# Antibody variants against ribonuclease P protein component 4

The target is ribonuclease P protein component 4 from Thermoprotei: MGFTRSKRILRDLVIQRIHILRDLSHEAIRRGDVELALVASSMIFRLSMRNSVRLPKEIKRGFCKKCRAPLIPGLTAMVRLRRKGSRKLRIVTCLLCWNIHRLELKQG

Starting antibody Fv, numbered sequentially along each chain: VH: QVQLVQSGAEVKKPGSSVKVSCKASGGSFSFLGTHWVRQAPGQGLEWIGRIVPLIDDINYNQKFKGRATITADKSTSTAYMELSSLRSEDTAVYYCARPVVGRLVSLDYWGQGTLVTVSS VL: QIQLTQSPSSLSASVGDRVTITCSASSSVTYTYWYQQKPGKAPKAWIYYTSNLYSGVPSRFSGSGSGTDYTLTISSLQPEDFATYYCQQFYDRSLTFGGGTKVEIK

Co-folded model of the target and the binder:
Amino acid sequence: MGFTRSKRILRDLVIQRIHILRDLSHEAIRRGDVELALVASSMIFRLSMRNSVRLPKEIKRGFCKKCRAPLIPGLTAMVRLRRKGSRKLRIVTCLLCWNIHRLELKQG
Amino acid sequence: QVQLVQSGAEVKKPGSSVKVSCKASGGSFSFLGTHWVRQAPGQGLEWIGRIVPLIDDINYNQKFKGRATITADKSTSTAYMELSSLRSEDTAVYYCARPVVGRLVSLDYWGQGTLVTVSS
Amino acid sequence: QIQLTQSPSSLSASVGDRVTITCSASSSVTYTYWYQQKPGKAPKAWIYYTSNLYSGVPSRFSGSGSGTDYTLTISSLQPEDFATYYCQQFYDRSLTFGGGTKVEIK
């Protein structure tokens, strides 16, 4: 009840805050406020690190590894699908800093 | 409205350097890339490089790496492109250009151009 | 670095003609972007993401393509369309332009 419950409550609060900040960053991009979007993303990563809470993969993959901009297809990211033999790759390029992210897709 | 105003024409000798400025108005200077593109007389467009001042991210066309230096001053909203070891082939109009949010690799706004003439 | 080859390098056509300009990439790209340039002026953004017209671009212009082969088409050429048209691509942290296609009106 004590240690394990306290850690679980803290983790849940941090994750809740991270989702709020992600939504803020996306709204900021849609309004053209890239600076606010980058502030929000920096707060996400700072909260994760400061509280030793691992970012959910859906959140982590939604931001550029280099500049921390939210990766929004058609706005801040260019998405390309490539085939390499039987494997499919999703290639996401950050259009702010041009960093390239590669994700191997599972065969269905 | 976004306006890009460039420095005036220059005449330079071979082997010297030139530094062209591009002052932006209308906001967004820090996070939208400023690109440099040149056009020799009667020739096509050639991308030199770009800078995103907010994140200090700079990319060059490999052809110009080592001769071109792109910088920015956020306090004056001014980007600079310096080209060293000038040759007659560097005679061109030099443009700055930048995108908008949502089309970050398409060059929506262009400066008026700066003619740089390299002659003996 | 991806090279873009535009064809033809120049053409002459009559008012009302259908004009097609091609842009071939040395390897596959995702989108092309097109610019119109009139003599003595800076280029103007014309088409983005292969097929989307910028505001103020007449509907007689269209863009299409995929992979390595892209086109700009003018369905009915008008006197104000004489200009040089450039394609552009973005790949692997670099922008490149095609050599341009000069369109002259007979």
């Amino acid at each position: 009840m004590g240690f394990t419950r306290s850690k679980r409550i803290l983790r849940d609060l941090v994750i809740q805050r991270i989702h709020i900040l992600r939504d803020l960053s996306h709204e900021a991009i849609r309004r053209g406020d890239v600076e606010l979007a980058l502030v929000a993303s920096s707060m996400i990563f700072r909260l994760s690190m400061r509280n030793s809470v691992r970012l959910p993969k859906e959140i982590k993959r939604g931001f550029c590894k280099k500049c921390r901009a939210p990766l929004i297809p058609g706005l801040t990211a260019m998405v390309r699908l490539r085939r390499k033999g039987s494997r499919k790759l999703r290639i996401v390029t950050c259009l702010l800093c041009w960093n390239i992210h590669r994700l191997e897709l599972k065969q269905g | 409205q976004v306006q890009l105003v460039q420095s005036g024409a220059e005449v330079k000798k071979p082997g010297s350097s030139v530094k062209v400025s591009c002052k932006a108005s209308g906001g967004s200077f820090s996070f939208l890339g400023t690109h440099w593109v040149r056009q020799a007389p009667g020739q096509g467009l050639e991308w030199i490089g770009r800078i995103v001042p907010l994140i200090d991210d700079i990319n060059y066309n490999q052809k110009f790496k080592g001769r071109a230096t792109i910088t920015a001053d956020k306090s004056t909203s001014t980007a600079y492109m310096e080209l060293s070891s000038l040759r007659s082939e560097d005679t061109a109009v030099y443009y700055c250009a930048r995108p908008v949010v949502g089309r970050l690799v398409s060059l929506d706004y262009w400066g008026q151009g700066t003619l740089v003439t390299v002659s003996s | 670095q991806i090279q873009l080859t535009q064809s033809p390098s120049s053409l002459s056509a009559s008012v009302g003609d259908r004009v097609t300009i091609t842009c071939s990439a040395s390897s596959s790209v995702t989108y092309t972007y097109w610019y119109q340039q009139k003599p003595g002026k800076a280029p103007k953004a014309w088409i983005y993401y292969t097929s989307n017209l910028y505001s103020g671009v007449p509907s007689r212009f269209s863009g299409s393509g995929s992979g390595t082969d892209y086109t700009l088409t003018i369905s009915s050429l008008q006197p104000e369309d004489f200009a040089t048209y450039y394609c552009q691509q973005f790949y692997d942290r670099s922008l490149t332009f095609g050599g341009g296609t000069k369109v002259e009106i007979k």

All structures and binding changes here are computational predictions, not measurements.

## Heavy D57N and heavy V101L

Heavy Asp57 in CDR-H2 forms a salt bridge with target Lys66 and touches Cys97, while heavy Val101 in CDR-H3 rests against target Gly32. Following D57N and V101L, the target is predicted to be bound far better than by the starting design. This mutant becomes the parent, the design on which further mutations are made.

Heavy Asn57 keeps the Cys97 contact without the salt bridge, heavy Leu101 still meets Gly32, and light Thr30 leaves target Met78. These contacts do not explain the gain, and neither mutation can be credited alone.

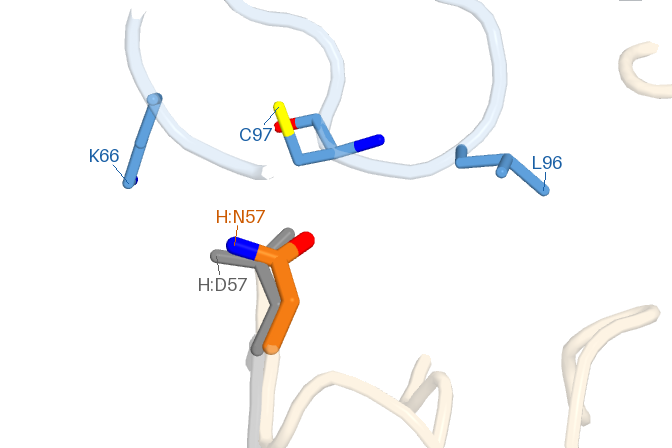
Heavy D57N near target Lys66, Leu96 and Cys97, with the old side chain gray, the new one orange and target residues blue. Here and below, any dashes link polar atoms that lie close in one sampled model; the text follows the consensus of the predictions, so the two can differ.

## Light R93Y

Light Arg93 in CDR-L3 lies against target Trp98. With tyrosine in its place, predicted affinity is lowered relative to the parent.

The tyrosine also reaches Trp98, but heavy Leu101 loses target Gly32. A rigid ring may suit this spot less well than a flexible arginine.

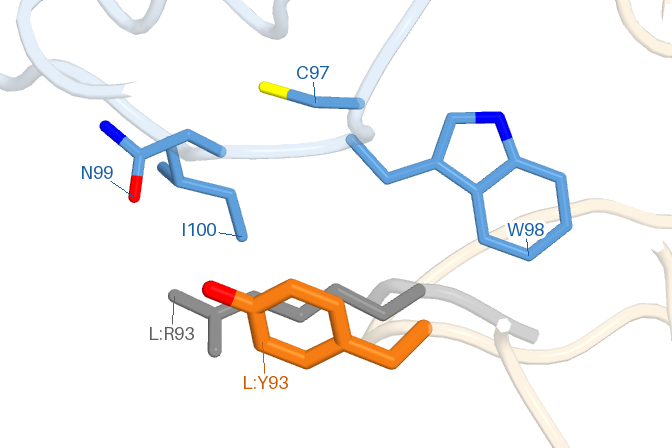
Light R93Y beside target Cys97, Trp98, Asn99 and Ile100.

## Light L95K

Light Leu95 in CDR-L3 also contacts target Trp98. One would expect the L95K mutant to bind far more weakly than the parent.

The lysine cannot be placed reliably in the model. A likely cost is burying a charge among the side chains that surround the tryptophan.

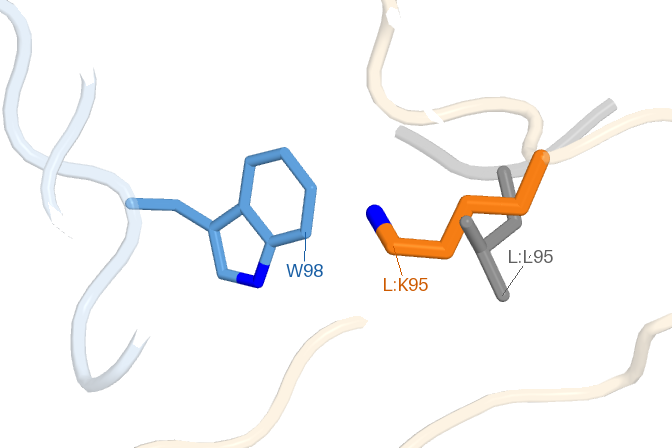
Light L95K beside target Trp98.

## Heavy N57W and light R93Q

Heavy Asn57 touches target Cys97, and light Arg93 touches target Trp98. Following N57W and R93Q, the complex is predicted to be much less stable than the parent's.

Heavy Trp57 contacts target Lys66 and Cys97 and hydrogen-bonds to the latter's backbone. Light Gln93 stays against target Trp98 and bonds to its backbone. These seemingly favorable contacts leave the loss unexplained.

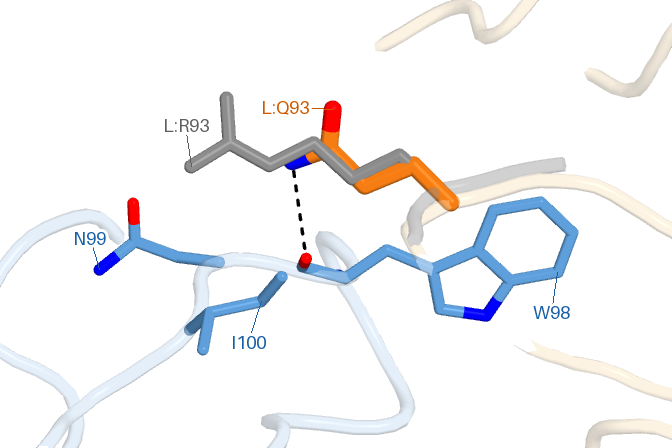
Light R93Q with target Trp98, Asn99 and Ile100.

## Heavy R50G and light F90Q

Heavy Arg50 in CDR-H2 hydrogen-bonds to the backbone of target Leu96 and flanks Trp98. Light Phe90 in CDR-L3 covers target Met78, Thr93 and Trp98. Combining R50G with F90Q gives a large predicted loss of affinity.

The model leaves both new residues' contacts uncertain. Removing the arginine side chain and the aromatic ring probably strips away much of the packing around target Trp98.

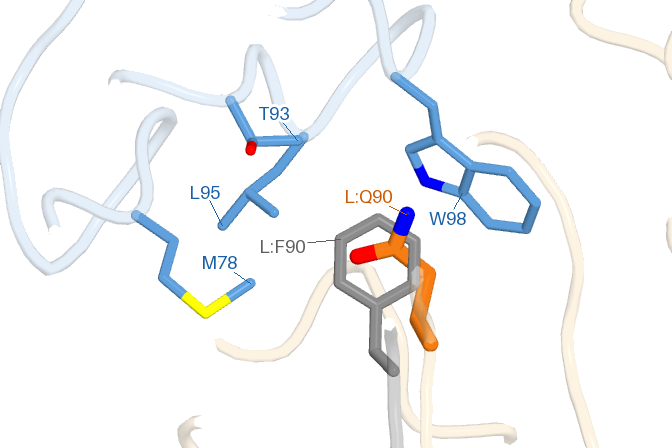
Light F90Q with target Met78, Thr93, Leu95 and Trp98.

## Heavy V52I and heavy L104S

Heavy Val52 in CDR-H2 only grazes target Leu96, while heavy Leu104 in CDR-H3 sits against target Leu95. Following V52I and L104S, the target is expected to be bound less well than by the parent.

Heavy Ile52 makes fuller contact with Leu96, but heavy Ser104 scarcely reaches target Met78 and Leu95. Losing the leucine's nonpolar contact may outweigh anything the isoleucine adds.

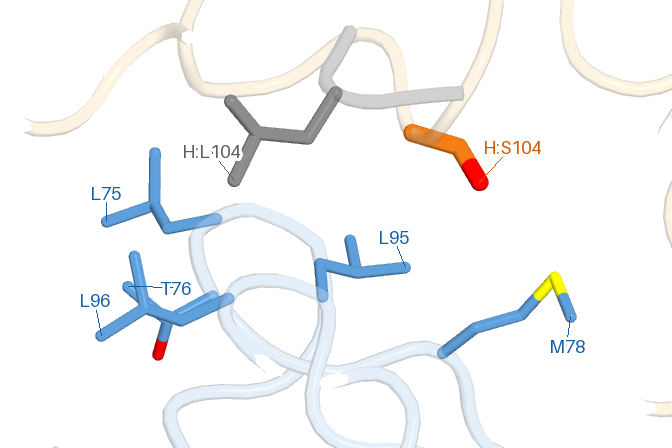
Heavy L104S near target Leu75, Thr76, Met78, Leu95 and Leu96.

## Heavy V105P and light Y31F

Consider V105P with Y31F. Heavy Val105 in CDR-H3 touches target Trp98, and light Tyr31 in CDR-L1 touches target Met78. Relative to the parent, predicted affinity is raised, and both mutations are carried forward.

Heavy Pro105 just brushes Met78, and light Phe31 stays against it. Light Thr30 regains that methionine, and light Phe90 adds target Leu95. Proline may steady the loop, or losing the hydroxyl may suit the nonpolar patch, but the two effects cannot be separated.

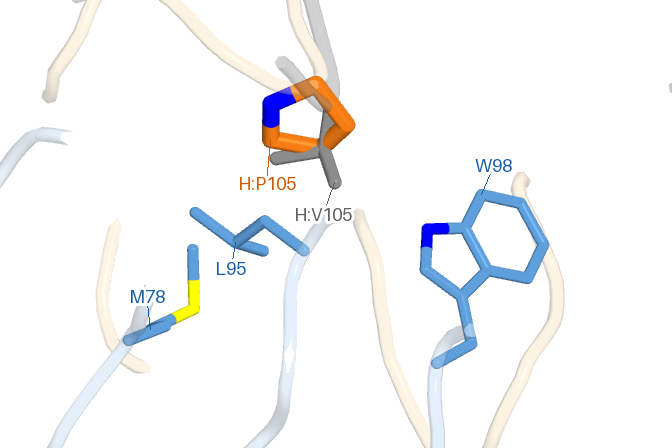
Heavy V105P near target Met78, Leu95 and Trp98.

## Heavy R50Y

Here tyrosine replaces heavy Arg50, which bonds to the target's Leu96 backbone and lies along Trp98. One would expect this mutant to bind far more weakly than the parent.

No dependable placement emerges for the ring. It plausibly cannot reproduce the arginine's reach and hydrogen-bond geometry in the space available.

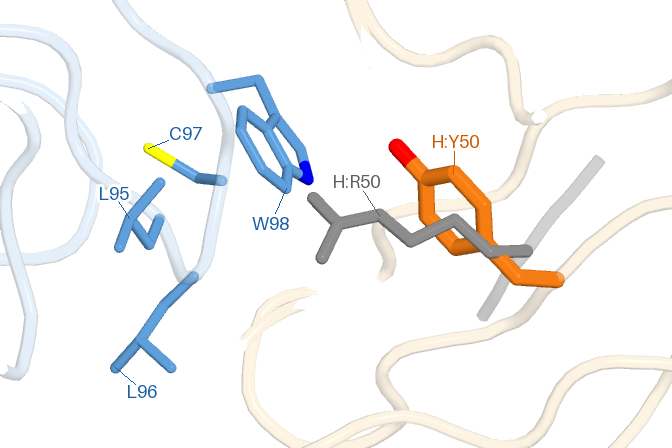
Heavy R50Y beside target Leu95, Leu96, Cys97 and Trp98.

## Heavy G102L and light L95H

Heavy Gly102 in CDR-H3 skims target Gly74 and Leu75, and light Leu95 contacts target Trp98. Following G102L and L95H, the modelled complex is far less stable.

Neither side chain has a well-defined position. Leucine could crowd or strain a loop shaped around glycine, and histidine could be too polar beside the tryptophan.

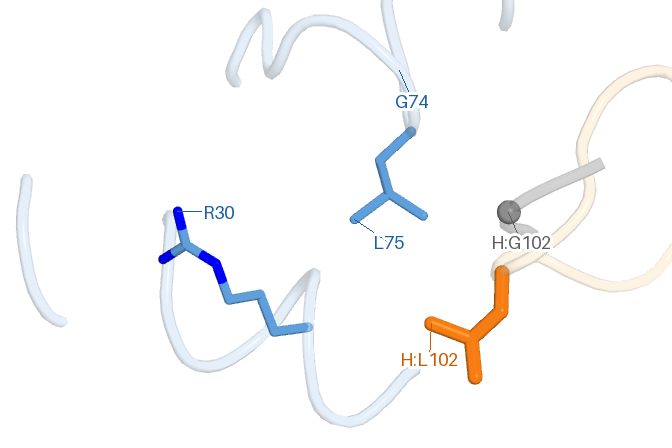
Heavy G102L near target Arg30, Gly74 and Leu75.

## Light F90M

In the current parent, light Phe90 spans target Met78, Thr93, Leu95 and Trp98. The F90M mutant shows a predicted loss of affinity.

Methionine gives up Thr93 but keeps the rest, and light Arg93 gains a hydrogen bond to target Asn99. Nonpolar character alone seems insufficient, as the flat ring probably fills this surface better than a flexible chain.

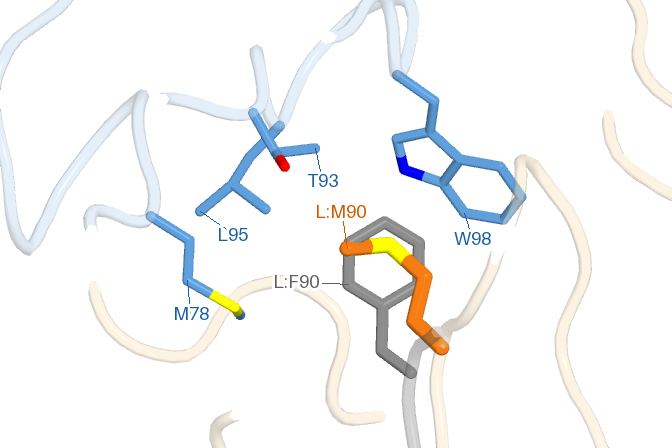
Light F90M against target Met78, Thr93, Leu95 and Trp98.

## Heavy F31S

Heavy Phe31 in CDR-H1 leans on Val34, in a target helix. Following F31S, the target is predicted to be bound better than by the parent, and this mutant takes its place.

Serine still contacts Val34, which heavy Leu54 now reaches too. The smaller side chain may let CDR-H2 settle closer to the helix.

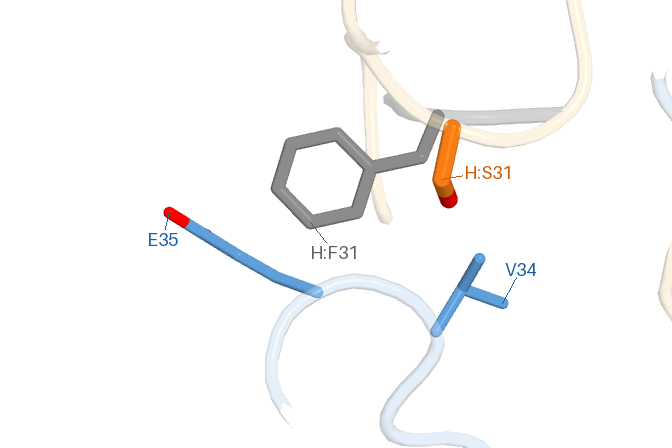
Heavy F31S beside target Val34 and Glu35.

## Heavy R50H and heavy L104I

Consider R50H with L104I. Heavy Arg50 engages the target's Leu96 backbone and Trp98, and heavy Leu104 meets target Leu95. Relative to the parent, computed affinity is lowered.

Heavy His50 keeps Trp98 but loses the backbone hydrogen bond, while heavy Ile104 preserves the leucine's contact. Heavy Asn57 gains hydrogen bonds to target Lys66 and the Cys97 backbone. The missing arginine bond is a likely cost, though isoleucine's shape may contribute.

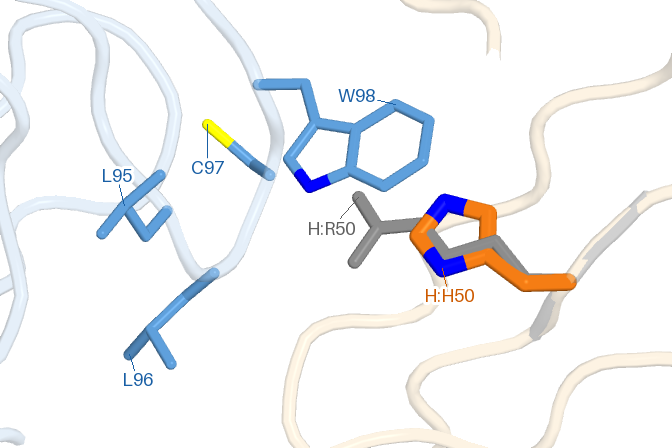
Heavy R50H with target Leu95, Leu96, Cys97 and Trp98.

## Light S28Y and light F90D

Light Ser28 in CDR-L1 makes marginal contact with target Arg80, and light Phe90 covers target Met78, Thr93, Leu95 and Trp98. One would expect the mutant with S28Y and F90D to bind more weakly than the parent.

Light Tyr28 reaches target Arg82, and light Asp90 forms a salt bridge with target Arg80, which light Thr30 and Tyr91 also engage. These additions apparently fail to repay the loss of the ring's packing.

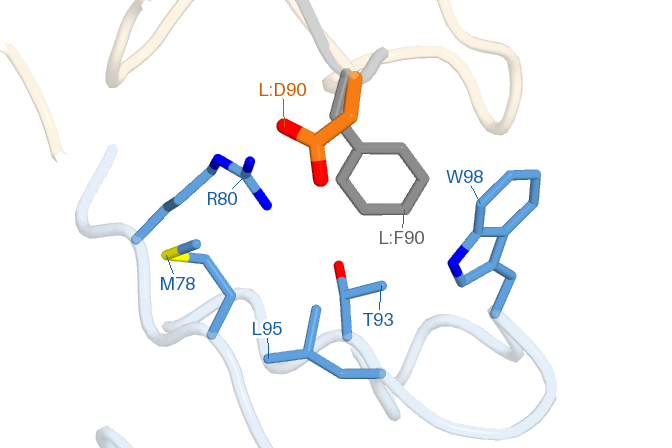
Light F90D near target Met78, Arg80, Thr93, Leu95 and Trp98.

## Heavy N59E and light F90V

Heavy Asn59 in CDR-H2 borders target Trp98, part of the patch under light Phe90. Pairing N59E with F90V brings a predicted loss of affinity.

Both new residues touch Trp98, but valine misses target Met78, Thr93 and Leu95. Light Arg93 bonds to target Asn99 while approaching the like charge of Lys66. Reduced packing and repulsion may both count, and the glutamate's own effect is unknown.

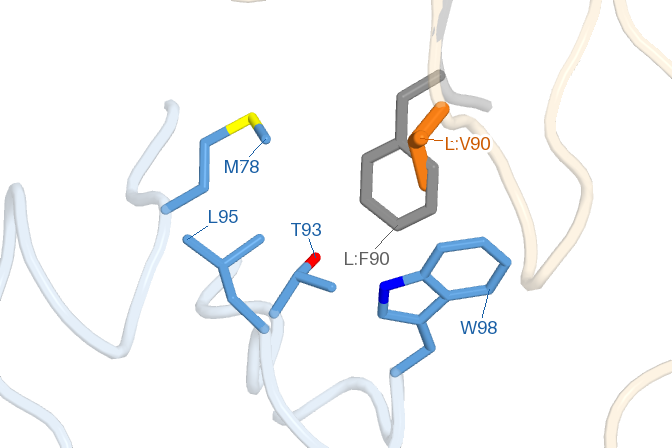
Light F90V beside target Met78, Thr93, Leu95 and Trp98.

## Heavy N57Y and light F90Y

Tyrosines replace heavy Asn57, next to target Cys97, and light Phe90, over target Met78, Thr93, Leu95 and Trp98. The result is a large loss of predicted affinity.

Light Tyr90 retains the ring's contacts, and heavy Tyr57 adds target Lys66 and a bond to the Cys97 backbone. Heavy Leu101 gains target Gly32 and Val34, while heavy Leu54 loses Val34. The contacts offer no clear cause, though bulk at heavy 57 or a buried hydroxyl at light 90 could be responsible.

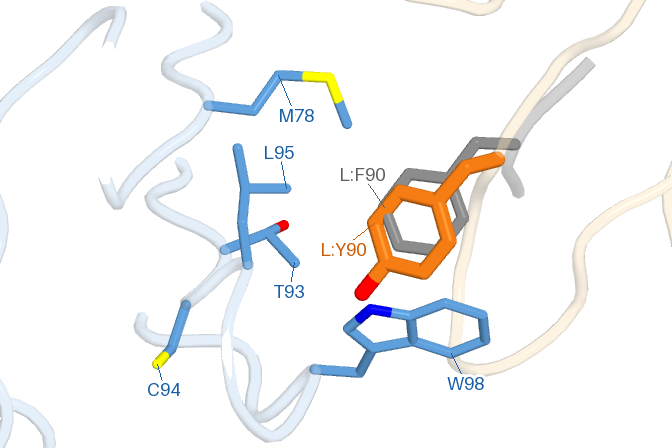
Light F90Y with target Met78, Thr93, Cys94, Leu95 and Trp98.

## Heavy L32I and heavy I55L

Heavy Leu32 in CDR-H1 grazes target Val34 and Leu96, and heavy Ile55 in CDR-H2 nestles against target Cys67, Leu96 and Cys97. Following L32I and I55L, the target is predicted to be bound about as well as by the parent, which is retained.

Heavy Leu55 keeps the same partners, heavy Ile32 brushes only Leu96, and heavy Leu54 loses target Val34. The swaps probably preserve enough nonpolar surface to matter little.

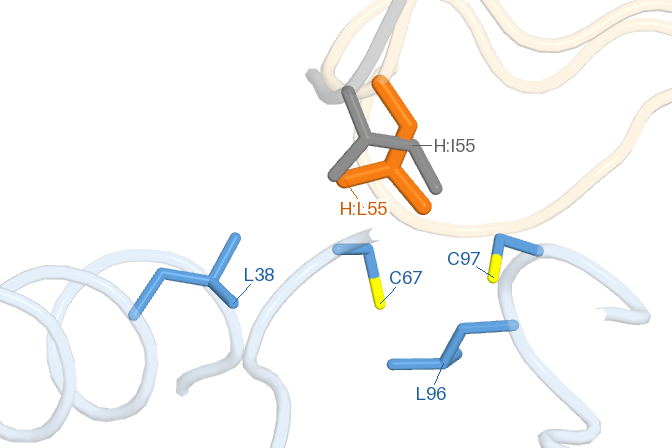
Heavy I55L among target Leu38, Cys67, Leu96 and Cys97.

## Light L95V

Consider L95V, which shortens light Leu95 where it meets target Trp98. Predicted affinity is neither appreciably raised nor lowered, so the parent keeps leucine.

Valine still reaches the tryptophan, and heavy Leu101 picks up target Gly32. Set beside the lysine mutant, this suggests that nonpolar character matters more here than exact length.

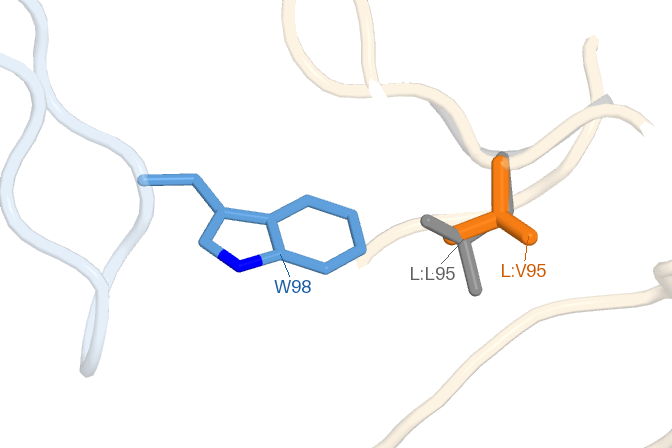
Light L95V next to target Trp98.

## Heavy F31S, D57N, V101L and V105P with light Y31F

The best design overall carries these five mutations and has a confidently modelled interface. It is predicted to bind far better than the starting design.

Its sequence: VH: QVQLVQSGAEVKKPGSSVKVSCKASGGSFSSLGTHWVRQAPGQGLEWIGRIVPLIDNINYNQKFKGRATITADKSTSTAYMELSSLRSEDTAVYYCARPVLGRLPSLDYWGQGTLVTVSS VL: QIQLTQSPSSLSASVGDRVTITCSASSSVTFTYWYQQKPGKAPKAWIYYTSNLYSGVPSRFSGSGSGTDYTLTISSLQPEDFATYYCQQFYDRSLTFGGGTKVEIK

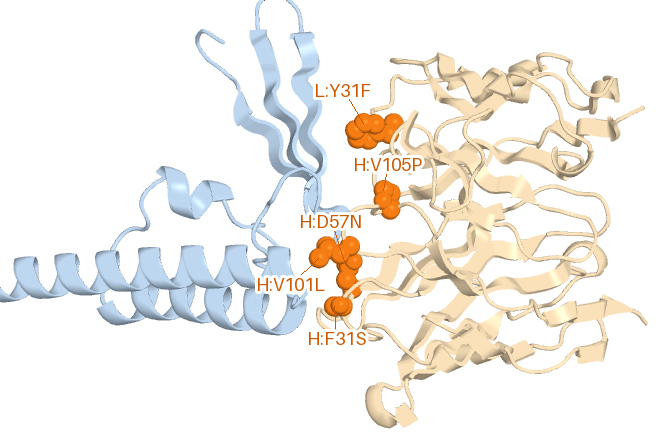
The whole final complex, with the target pale blue, the binder pale orange and side chains that differ from the start as orange spheres.

## What the predictions favor

The predictions favor enclosing target Trp98, here with heavy His35, Trp47, Arg50 and Asn59 and light Phe90, Arg93 and Leu95. Arginine is preferred at heavy 50, where it also bonds to the target's Leu96 backbone, and it outperforms tyrosine at light 93. Light 90 does best as phenylalanine, although only methionine is tested there alone. Light 95 suits an aliphatic residue, either leucine or valine.

Around this core, the favored design sets nonpolar side chains against nonpolar target surface: isoleucine or leucine at heavy 55 by target Cys67, Leu96 and Cys97, heavy Leu104 on target Leu95, and heavy Leu101 on target Ile29 and Leu75. Serine is preferred to phenylalanine at heavy 31. Heavy Asn57 with Leu101, and heavy Pro105 with light Phe31, are supported only as pairs.

The predictions argue against replacing heavy Arg50 or light Phe90, and against lysine at light 95. Large aromatics at heavy 57 are suspect, though they appear only in double mutants. Extra hydrogen bonds or salt bridges are a poor guide here, since several mutants gain them and are still predicted to bind more weakly.